# Nanobody design against a DUF4402 protein

The target was a DUF4402 domain-containing protein from Candidatus Aminicenantes, and the sequence used may be a single domain of it. The site was a surface of β-strands and neighbouring loops, beside a short helical turn.

Target sequence: MIRLFWLWSSILITSSLMLTAGGTPQHWSITISVYPTAITFPPADPDLEPVVAANSSVRVQITTSPPNRRWELLIRAEGNLVSAGGQVISISNISWTAAPQPPFRDGVLAAGQNLVLATGGRGKLTGEVFFSFQNSWSYVAGEYTQIITFTASLL

Starting nanobody (VHH): QVQLVESGGGSVQAGGSLRLSCAASGNTYSIKTMGWFRQGPGKEREGVASIFFIWNKGYYTDSVKGRFTISQDNAKNTIYLQMNSLKPEDTAMYFCAGRSRPGFPFYDPEKYDYWGRGTQVTVSS

In silico complex, binder last:
């Protein structure tokens, strides 16, 4: 039996802004900058690297106008990891850690659920998010992809 | 900055049990992974068990699977290694290790940032 661990996952990272209806003065704004916009988990032997770090951390920068406005960040996986052949790996096999704490939090992704990435933030702040993938021999070899969306909201 | 202190080592007859503890102190908030390595006489240091805190999941080298259990107490920044059905070949100095960098390179001691001084485990026939 030939064991195949030629599996890598790619995550495309998008960002969005959520405007709270009726609660935010029209001249207040928030911006989010996310870099890079794609990360990968390189192939690794599940026996030697049962958890694989992404090839890069993700830098997240928040700014507000006026300065010092309160904000929160949400993170959502748009679905599970999916290959071109229709194979599926649960996105709950991807976790993140983040800094600084506070306001950032660690967590585990869940398909289609907005999760708190950071709460209690104020004004300009740069954070860094580190993704990890739980590897396994149970996966079919291939390239798996999914989109993660960061959403910034004024409070 | 970070100190790791092992305890619970000792001598035991084959088939017996020991429980190792490793307490982390200092600037520990960034530690995401901790684990146990061991080094027998004349041998290189090898990975035994490690835990990735966010998933609360232990990973083990083949020779200890089913006999050893790693666990964590996040409130105390402490990990434990419950060692059951001990064999003479488990005799070694056991080291606690910690990692604050991303990823989980279970078997590679060069990827761990912090180390304890070790605790001796001796299993007699």
């Amino acid at each position: 039996m030939i064991r195949l661990f030629w599996l890598w996952s790619s995550i495309l990272i998008t960002s969005s802004l959520m405007l709270t209806a009726g609660g935010t003065p029209q001249h207040w704004s928030i911006t989010i900058s996310v870099y890079p916009t794609a990360i990968t988990f390189p192939p690794a032997d599940p026996d030697l690297e049962p958890v694989v770090a992404a090839n890069s951390s993700v830098r997240v920068q928040i700014t507000t106008s006026p300065p010092n406005r309160r904000w929160e960040l949400l993170i959502r996986a748009e679905g599970n990891l999916v290959s071109a052949g229709g194979q599926v790996i649960s996105i709950s096999n991807i976790s993140w850690t983040a800094a600084p704490q506070p306001p950032f939090r660690d967590g585990v992704l869940a398909a289609g659920q907005n999760l708190v990435l950071a709460t209690g933030g104020r004004g300009k702040l740069t954070g860094e998010v580190f993704f990890s993938f739980q590897n396994s021999w149970s996966y079919v070899a291939g390239e798996y992809t999914q989109i993660i969306t960061f959403t910034a909201s004024l409070l | 900055q970070v100190q790791l202190v092992e305890s619970g080592g000792g001598s035991v007859q084959a088939g017996g049990s020991l429980r190792l503890s490793c307490a982390a102190s200092g600037n520990t908030y960034s530690i995401k992974t901790m684990g146990w390595f061991r080094q027998g006489p004349g041998k290189e240091r090898e990975g035994v068990a490690s835990i990735f805190f966010i998933w609360n999941k232990g990973y083990y080298t083949d020779s200890v699977k089913g006999r050893f259990t790693i666990s964590q107490d996040n409130a105390k920044n402490t990990i434990y290694l419950q060692m059951n059905s001990l064999k003479p070949e488990d005799t070694a100095m056991y080291f606690c290790a910690g990692r604050s960098r991303p990823g989980f390179p279970f078997y590679d001691p060069e990827k761990y940032d912090y180390w304890g001084r070790g605790t001796q485990v001796t299993v007699s026939s």

Residues are numbered sequentially along each chain, not by an antibody scheme. Every structure and binding outcome here was computed rather than measured.

The starting design was the first lead. In its CDR1, Lys32 lay against target Thr97 and formed a salt bridge with target Asp106. Its CDR2 residues Phe52, Ile54, Trp55 and Tyr59 covered the target's strands around Val51, Ser95 and Gln134. In CDR3, Pro102 met target Phe130, while Phe104 and Tyr107 lay along the target's Leu48–Val51 stretch.

## 1. Binder positions 102 and 107

Per the model, p.Pro102Ala with p.Tyr107Phe probably lowered affinity for the target. The binder's Pro102 had rested on target Phe130, and its Tyr107 on target Leu48. The changes removed a loop-stiffening ring and a hydroxyl, but the variant could not be placed reliably, so its contacts offered no explanation.

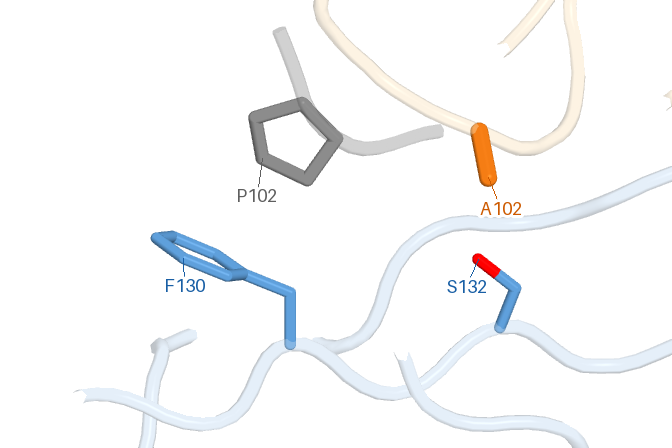
The p.Pro102Ala change, overlaid on the earlier design's pose near target Phe130 and Ser132, with the old side chain gray, the new one orange and target residues blue. The close-ups each come from a single predicted structure, whose polar contacts are dashed; the text counts only contacts that most of the models share.

## 2. Binder positions 52 and 102

The variant with p.Phe52His and p.Pro102Ala showed reduced predicted binding. A more polar ring replaced the binder's Phe52, which had covered target Val51 and Ser132, and no dependable pose emerged. Alanine at binder position 102 was common to both designs so far, making it a suspect, though it was never tested alone.

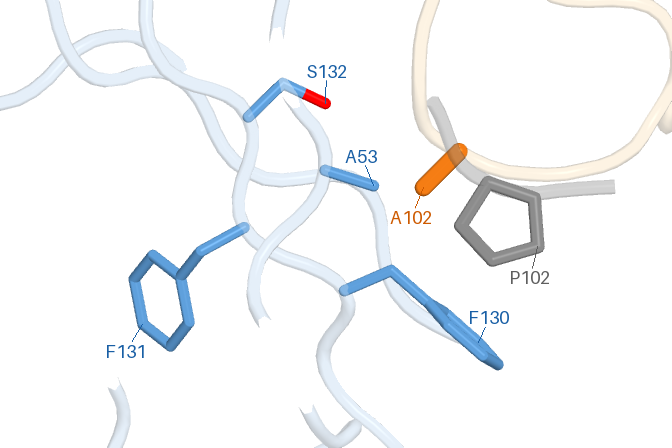
The p.Pro102Ala change near target Ala53, Phe130, Phe131 and Ser132.

## 3. Binder positions 55 and 104

When p.Trp55Arg and p.Phe104Gly were introduced into the current lead, predicted binding improved greatly. Binder Trp55 had spread across the target's strands, whereas arginine hydrogen-bonded to the backbone of target Ser92 and Asn93. Binder Phe104 had leaned on target Pro50 and Val51, whereas glycine made a backbone-to-backbone hydrogen bond with Val51. Binder Arg101 also took over the contact with target Phe130.

Shedding the phenyl ring may have let CDR3 approach the target's main chain, although neither change could be credited alone. Both were carried forward.

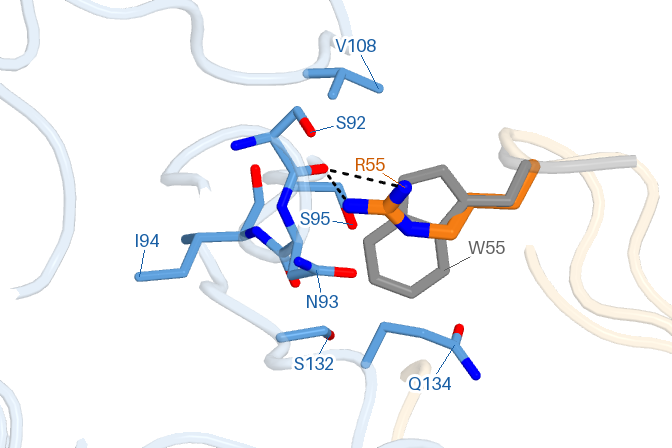
The p.Trp55Arg change with target Ser92, Asn93, Ser95 and Gln134.

## 4. Binder positions 52, 102, 105 and 106

Introduced into the current lead, p.Phe52Tyr, p.Pro102Thr, p.Pro105Asn and p.Phe106Tyr produced a predicted gain in binding. Binder Tyr52 kept its contact with target Val51 and added a hydrogen bond to target Ser95. Where proline had only grazed the surface, binder Thr102 settled against target Val51 and Ser132 and hydrogen-bonded to the latter. Binder Asn105 met target Leu48, whereas its proline had met Glu49.

Binder Tyr106 extended the old contact with target Pro50 across Glu49–Val51, hydrogen-bonding to the backbone of Leu48 and Val51. The binder's Gly103 and Gly104 now bonded through their backbones to target Val51 and Glu49, respectively. The new hydroxyls plausibly suited this surface of serines and accessible main chain. All four changes were carried forward.

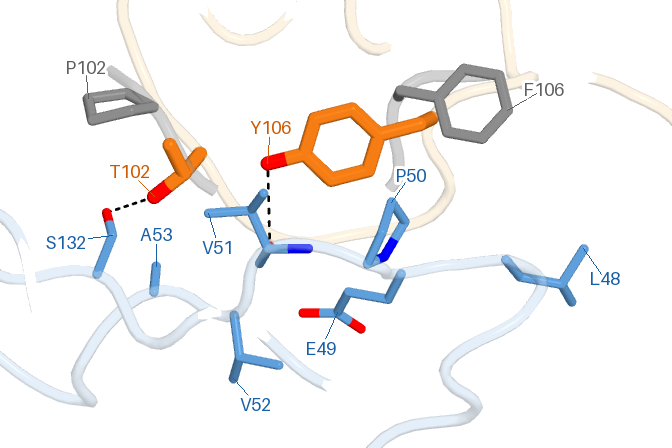
The p.Phe106Tyr and p.Pro102Thr changes with target Leu48 to Ala53 and Ser132.

## 5. Binder positions 57 and 107

Per the model, p.Lys57Ser with p.Tyr107Phe probably did not alter affinity appreciably. Binder Ser57 hydrogen-bonded to target Gln134, which lysine had only brushed, and binder Arg55 gained contacts with target Asn93 and Val108. Binder Phe107 still skimmed target Asp47 but lost tyrosine's faint contact with Leu48. The effects may have been small or offsetting, and neither change was kept.

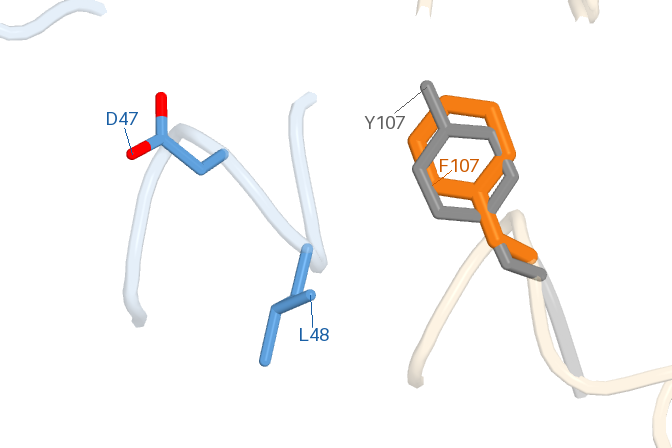
The p.Tyr107Phe change beside target Asp47 and Leu48.

## 6. Binder positions 55 and 101

The variant with p.Arg55Ile and p.Arg101Val showed greatly reduced predicted binding. Binder Ile55 touched target Gln134 but could not reproduce arginine's hydrogen bond to the target's Ser92 backbone. Binder Val101 lost target Phe130, and binder Gly103 lost its bond to target Val51. Short, branched side chains probably lacked the reach needed at one or both positions.

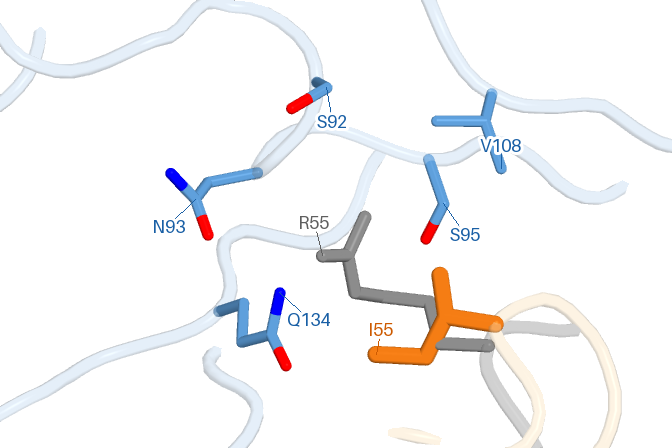
The p.Arg55Ile change with target Ser92, Asn93 and Gln134.

## 7. Binder positions 52 and 55

When p.Tyr52Leu and p.Arg55Phe entered the current lead, predicted binding was sharply weakened. Binder Leu52 still met target Val51 but had no hydroxyl for target Ser95. Binder Phe55 lay against target Ser95, Val108 and Gln134 instead of bonding to Ser92. Nonpolar contact apparently made a poor substitute for these hydrogen bonds.

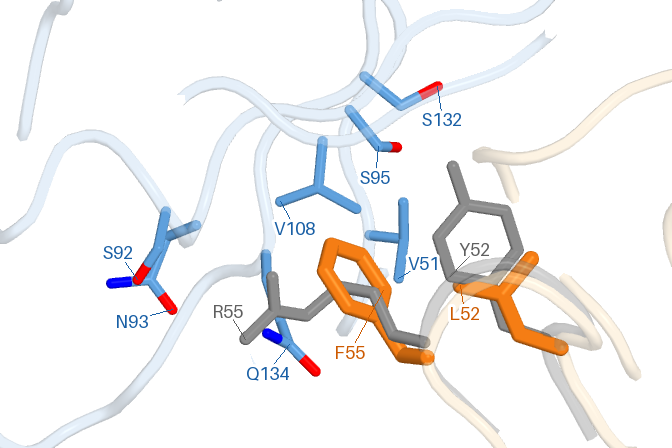
The p.Arg55Phe and p.Tyr52Leu changes with target Val51, Ser92, Ser95, Val108 and Gln134.

## 8. Binder positions 32, 52, 103 and 107

Together, p.Lys32Ser, p.Tyr52Lys, p.Gly103Asp and p.Tyr107Arg produced a large predicted loss in binding, with no trustworthy pose. The changes removed the binder's charged partner for target Asp106 and its aromatic ring over target Val51. They also put charges on the glycine bonded to that valine and beside target Asp47 and Leu48. The cause could not be singled out.

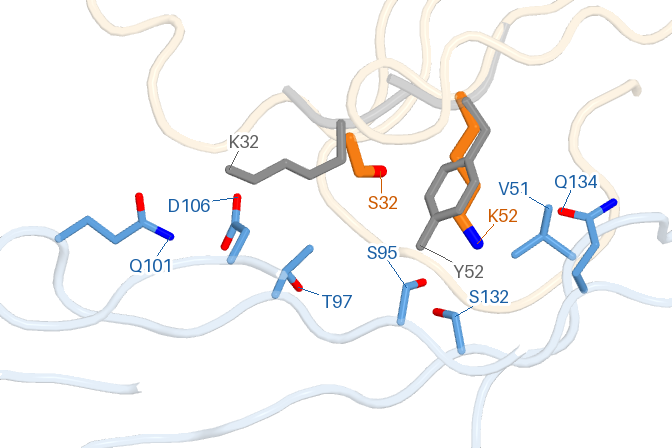
The p.Lys32Ser and p.Tyr52Lys changes, overlaid on the earlier design's pose near target Val51, Ser95, Thr97 and Asp106.

## 9. Binder positions 32 and 52

Per the model, p.Lys32Tyr with p.Tyr52Ser probably lowered affinity substantially. The binder's placement was uncertain, leaving only chemistry as a guide. Tyrosine could not replace the salt bridge to target Asp106, and serine was probably too short to cover target Val51 while reaching Ser95.

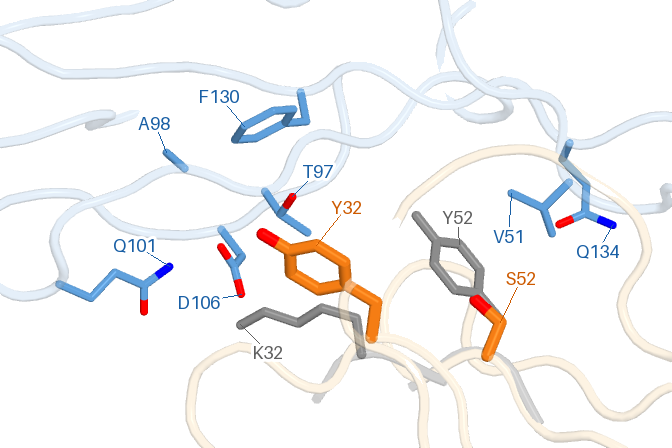
The p.Lys32Tyr and p.Tyr52Ser changes, overlaid on the earlier design's pose near target Val51, Thr97 and Asp106.

## 10. Binder positions 52 and 59

The variant with p.Tyr52His and p.Tyr59Phe showed much weaker predicted binding. Binder His52 only skimmed target Ser95 and Ser132, losing tyrosine's hold on Val51 and Ser95. Binder Phe59 kept its contacts with target Pro50, Val51 and Gln134 but lost the hydrogen bond to Gln134. Binder Thr102 also left target Ser132. Aromatic rings alone were apparently insufficient.

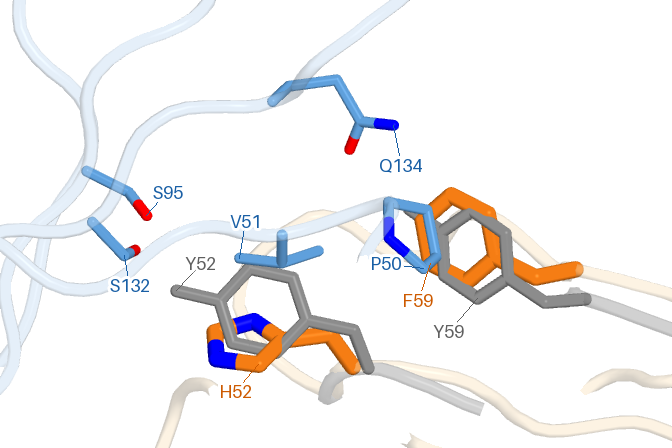
The p.Tyr59Phe and p.Tyr52His changes with target Pro50, Val51, Ser95, Ser132 and Gln134.

## 11. Binder positions 55, 59, 101 and 105

When p.Arg55Lys, p.Tyr59Ile, p.Arg101Tyr and p.Asn105Tyr were introduced, predicted binding was severely weakened. The replaced residues had engaged target Ser92, Gln134, Phe130 and Leu48, respectively. Lysine kept arginine's charge but not its broad hydrogen-bonding group. With no reliable pose and so many changes, its share of the loss remained unknown.

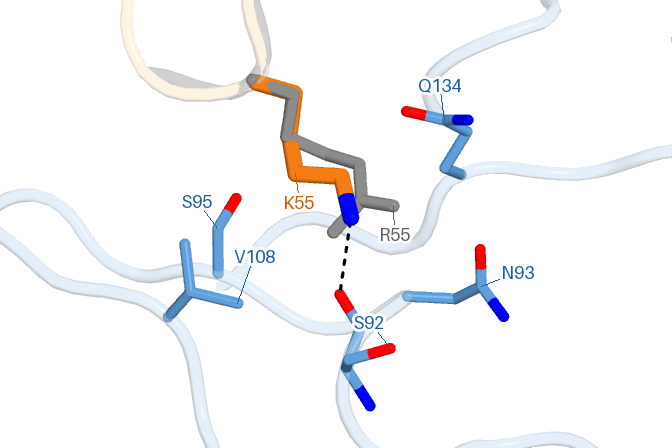
The p.Arg55Lys change near target Ser92, Asn93 and Gln134.

## 12. Binder positions 59 and 104

Introduced into the current lead, p.Tyr59Ile and p.Gly104Asn produced a steep drop in predicted binding. No convincing complex emerged. Isoleucine lacked both the ring that had covered target Pro50 and Val51 and the hydroxyl for target Gln134. Asparagine may also have disturbed the binder's backbone where glycine had bonded to target Glu49.

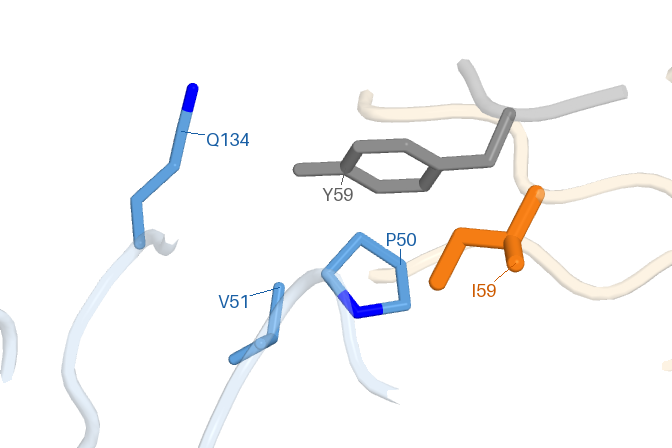
The p.Tyr59Ile change near target Pro50, Val51 and Gln134.

## 13. Binder positions 52, 102, 103 and 106

Per the model, p.Tyr52Leu, p.Thr102Val, p.Gly103Trp and p.Tyr106Glu probably lowered affinity greatly, and the pose was unresolved. The binder lost the hydroxyls that had served target Ser95 and Ser132, along with the ring lying over target Glu49–Val51. Tryptophan might have crowded the backbone pairing with target Val51, and glutamate might have been repelled by target Glu49.

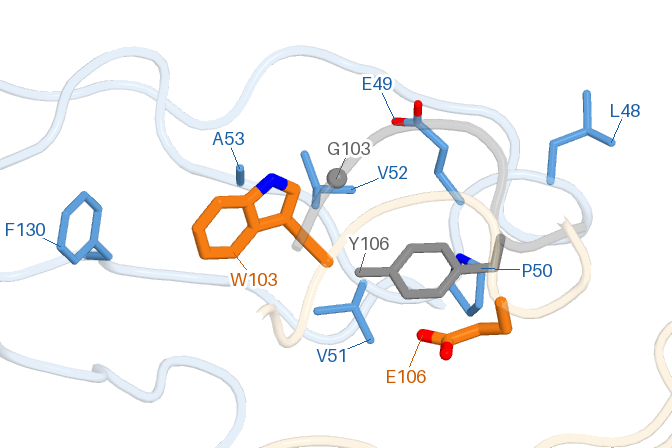
The p.Gly103Trp and p.Tyr106Glu changes near target Leu48 to Ala53 and Phe130.

## 14. Binder positions 102 and 103

The variant with p.Thr102Trp and p.Gly103Arg showed markedly reduced predicted binding. Binder Trp102 kept a hydrogen bond to target Ser132 and spread onto target Ala53, Phe130 and neighbouring residues. Binder Arg103 bonded to the backbone of target Ala54 and Asn55. However, the binder's backbone bonds from positions 103 and 104 to target Val51 and Glu49 disappeared, suggesting that the original pairing mattered more than added surface.

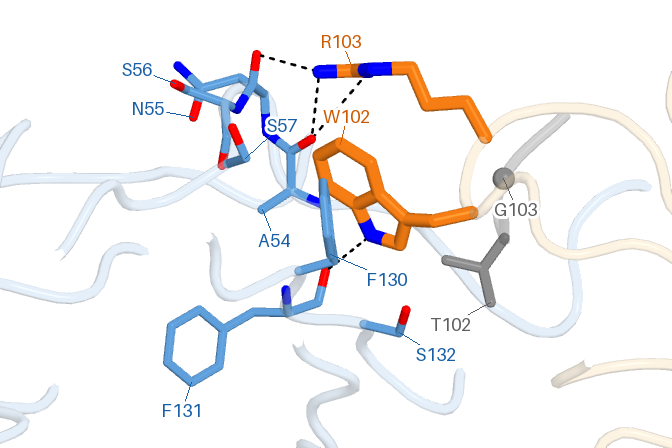
The p.Thr102Trp and p.Gly103Arg changes with target Ala54 to Ser57 and Phe130 to Ser132.

## 15. Binder positions 59, 104, 106 and 107

When p.Tyr59Lys, p.Gly104Asp, p.Tyr106Phe and p.Tyr107Phe were introduced, predicted binding was greatly weakened. The binder could not be positioned with confidence. It had given up tyrosines that hydrogen-bonded to target Gln134 and Val51, and gained an acid where glycine had approached target Glu49. Any of these could have contributed.

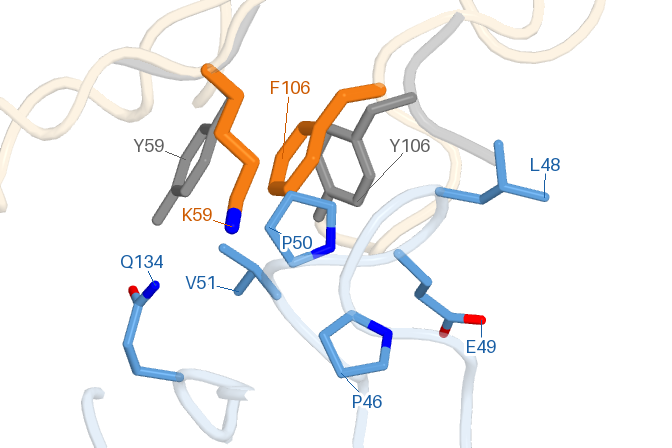
The p.Tyr106Phe and p.Tyr59Lys changes, overlaid on the earlier design's pose near target Leu48 to Val51 and Gln134.

## 16. Binder positions 52 and 104

Introduced into the current lead, p.Tyr52Phe and p.Gly104Asn produced a large loss in predicted binding. Binder Phe52 stayed on target Val51 but lost the bond to Ser95. Binder Asn104 bonded to the backbone of target Val51 and Ala53 instead of Glu49, while binder Thr102 lost its close fit against target Val51 and Ser132. This suggested a shifted CDR3, though the missing hydroxyl could also have mattered.

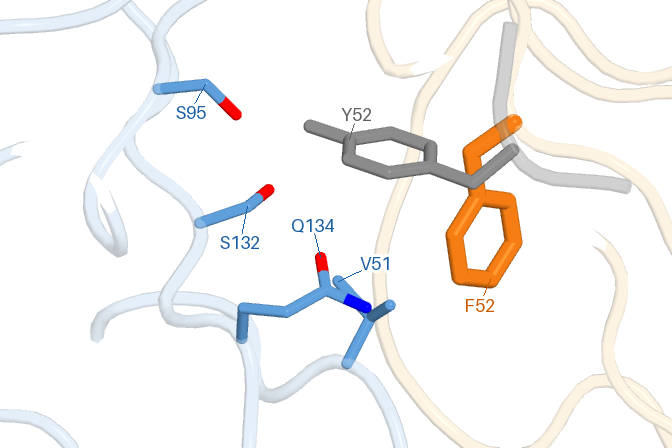
The p.Tyr52Phe change with target Val51, Ser95, Ser132 and Gln134.

## 17. Binder positions 55, 101, 102 and 106

Per the model, p.Arg55Tyr, p.Arg101Trp, p.Thr102Gln and p.Tyr106Trp probably lowered affinity sharply. Binder Tyr55 traded target Ser92 for hydrogen bonds to Asn93 and Ser95, while binder Tyr52 lost its own bond to that Ser95. Binder Trp101 left target Phe130 and only grazed Ala53, and binder Gln102 found no lasting partner. Binder Trp106 kept target Leu48 and Pro50 but lost Glu49 and Val51. The larger CDR3 side chains seemed to fit poorly.

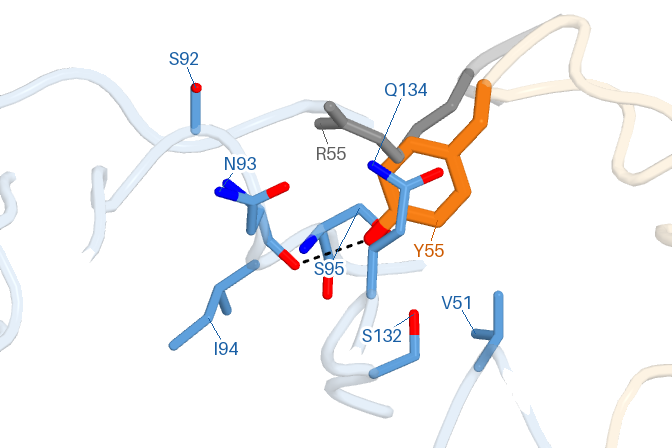
The p.Arg55Tyr change with target Val51, Ser92, Asn93, Ser95 and Gln134.

## 18. Binder positions 57 and 100

The variant with p.Lys57Ser and p.Ser100Val showed improved predicted binding. As in design 5, binder Ser57 hydrogen-bonded to target Gln134, and binder Arg55 gained target Asn93 and Val108. Binder Ile54 also picked up target Ser95. Neither serine nor valine at binder position 100 made lasting contact with the target.

The difference from design 5 could reflect keeping binder Tyr107 or an indirect effect of valine on CDR3, and the contacts did not settle which. Both changes were kept.

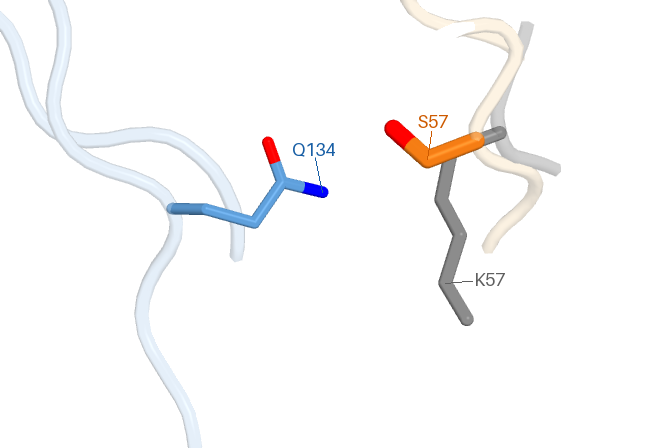
The p.Lys57Ser change beside target Gln134.

## The resulting design

Design 18 was the best overall, combining its own changes with those of designs 3 and 4. Its predicted binding was far better than the starting design's, and its interface was modelled with confidence.

Final sequence: QVQLVESGGGSVQAGGSLRLSCAASGNTYSIKTMGWFRQGPGKEREGVASIYFIRNSGYYTDSVKGRFTISQDNAKNTIYLQMNSLKPEDTAMYFCAGRVRTGGNYYDPEKYDYWGRGTQVTVSS

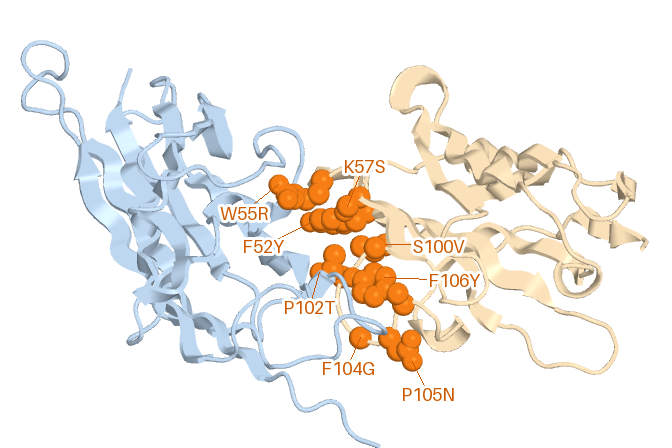
The whole final complex, with the target pale blue, the binder pale orange and side chains that differ from the start as orange spheres.

## What this target wanted from a binder

The predictions favored a CDR3 lying close along the target's Leu48–Val51 backbone. On the binder, this meant glycines at 103 and 104, tyrosine at 106, a small hydroxyl-bearing threonine at 102 for target Ser132, and a long arginine at 101 for target Phe130.

In CDR2, they favored side chains combining shape with hydrogen bonding. Binder Tyr52 and Tyr59 flanked target Val51 and bonded to Ser95 and Gln134, respectively. Binder Arg55 reached target Ser92 and Asn93, and binder Ser57 added a bond to target Gln134. Binder Lys32 in CDR1 supplied the positive charge for target Asp106.

The predictions disfavored bulk or charge at binder positions 102–104, loss of the tyrosine hydroxyls at 52, 59 and 106, and hydrophobic or aromatic replacements for binder Arg55. Because every design combined changes, these preferences describe a pattern across designs, not the isolated effect of any one residue.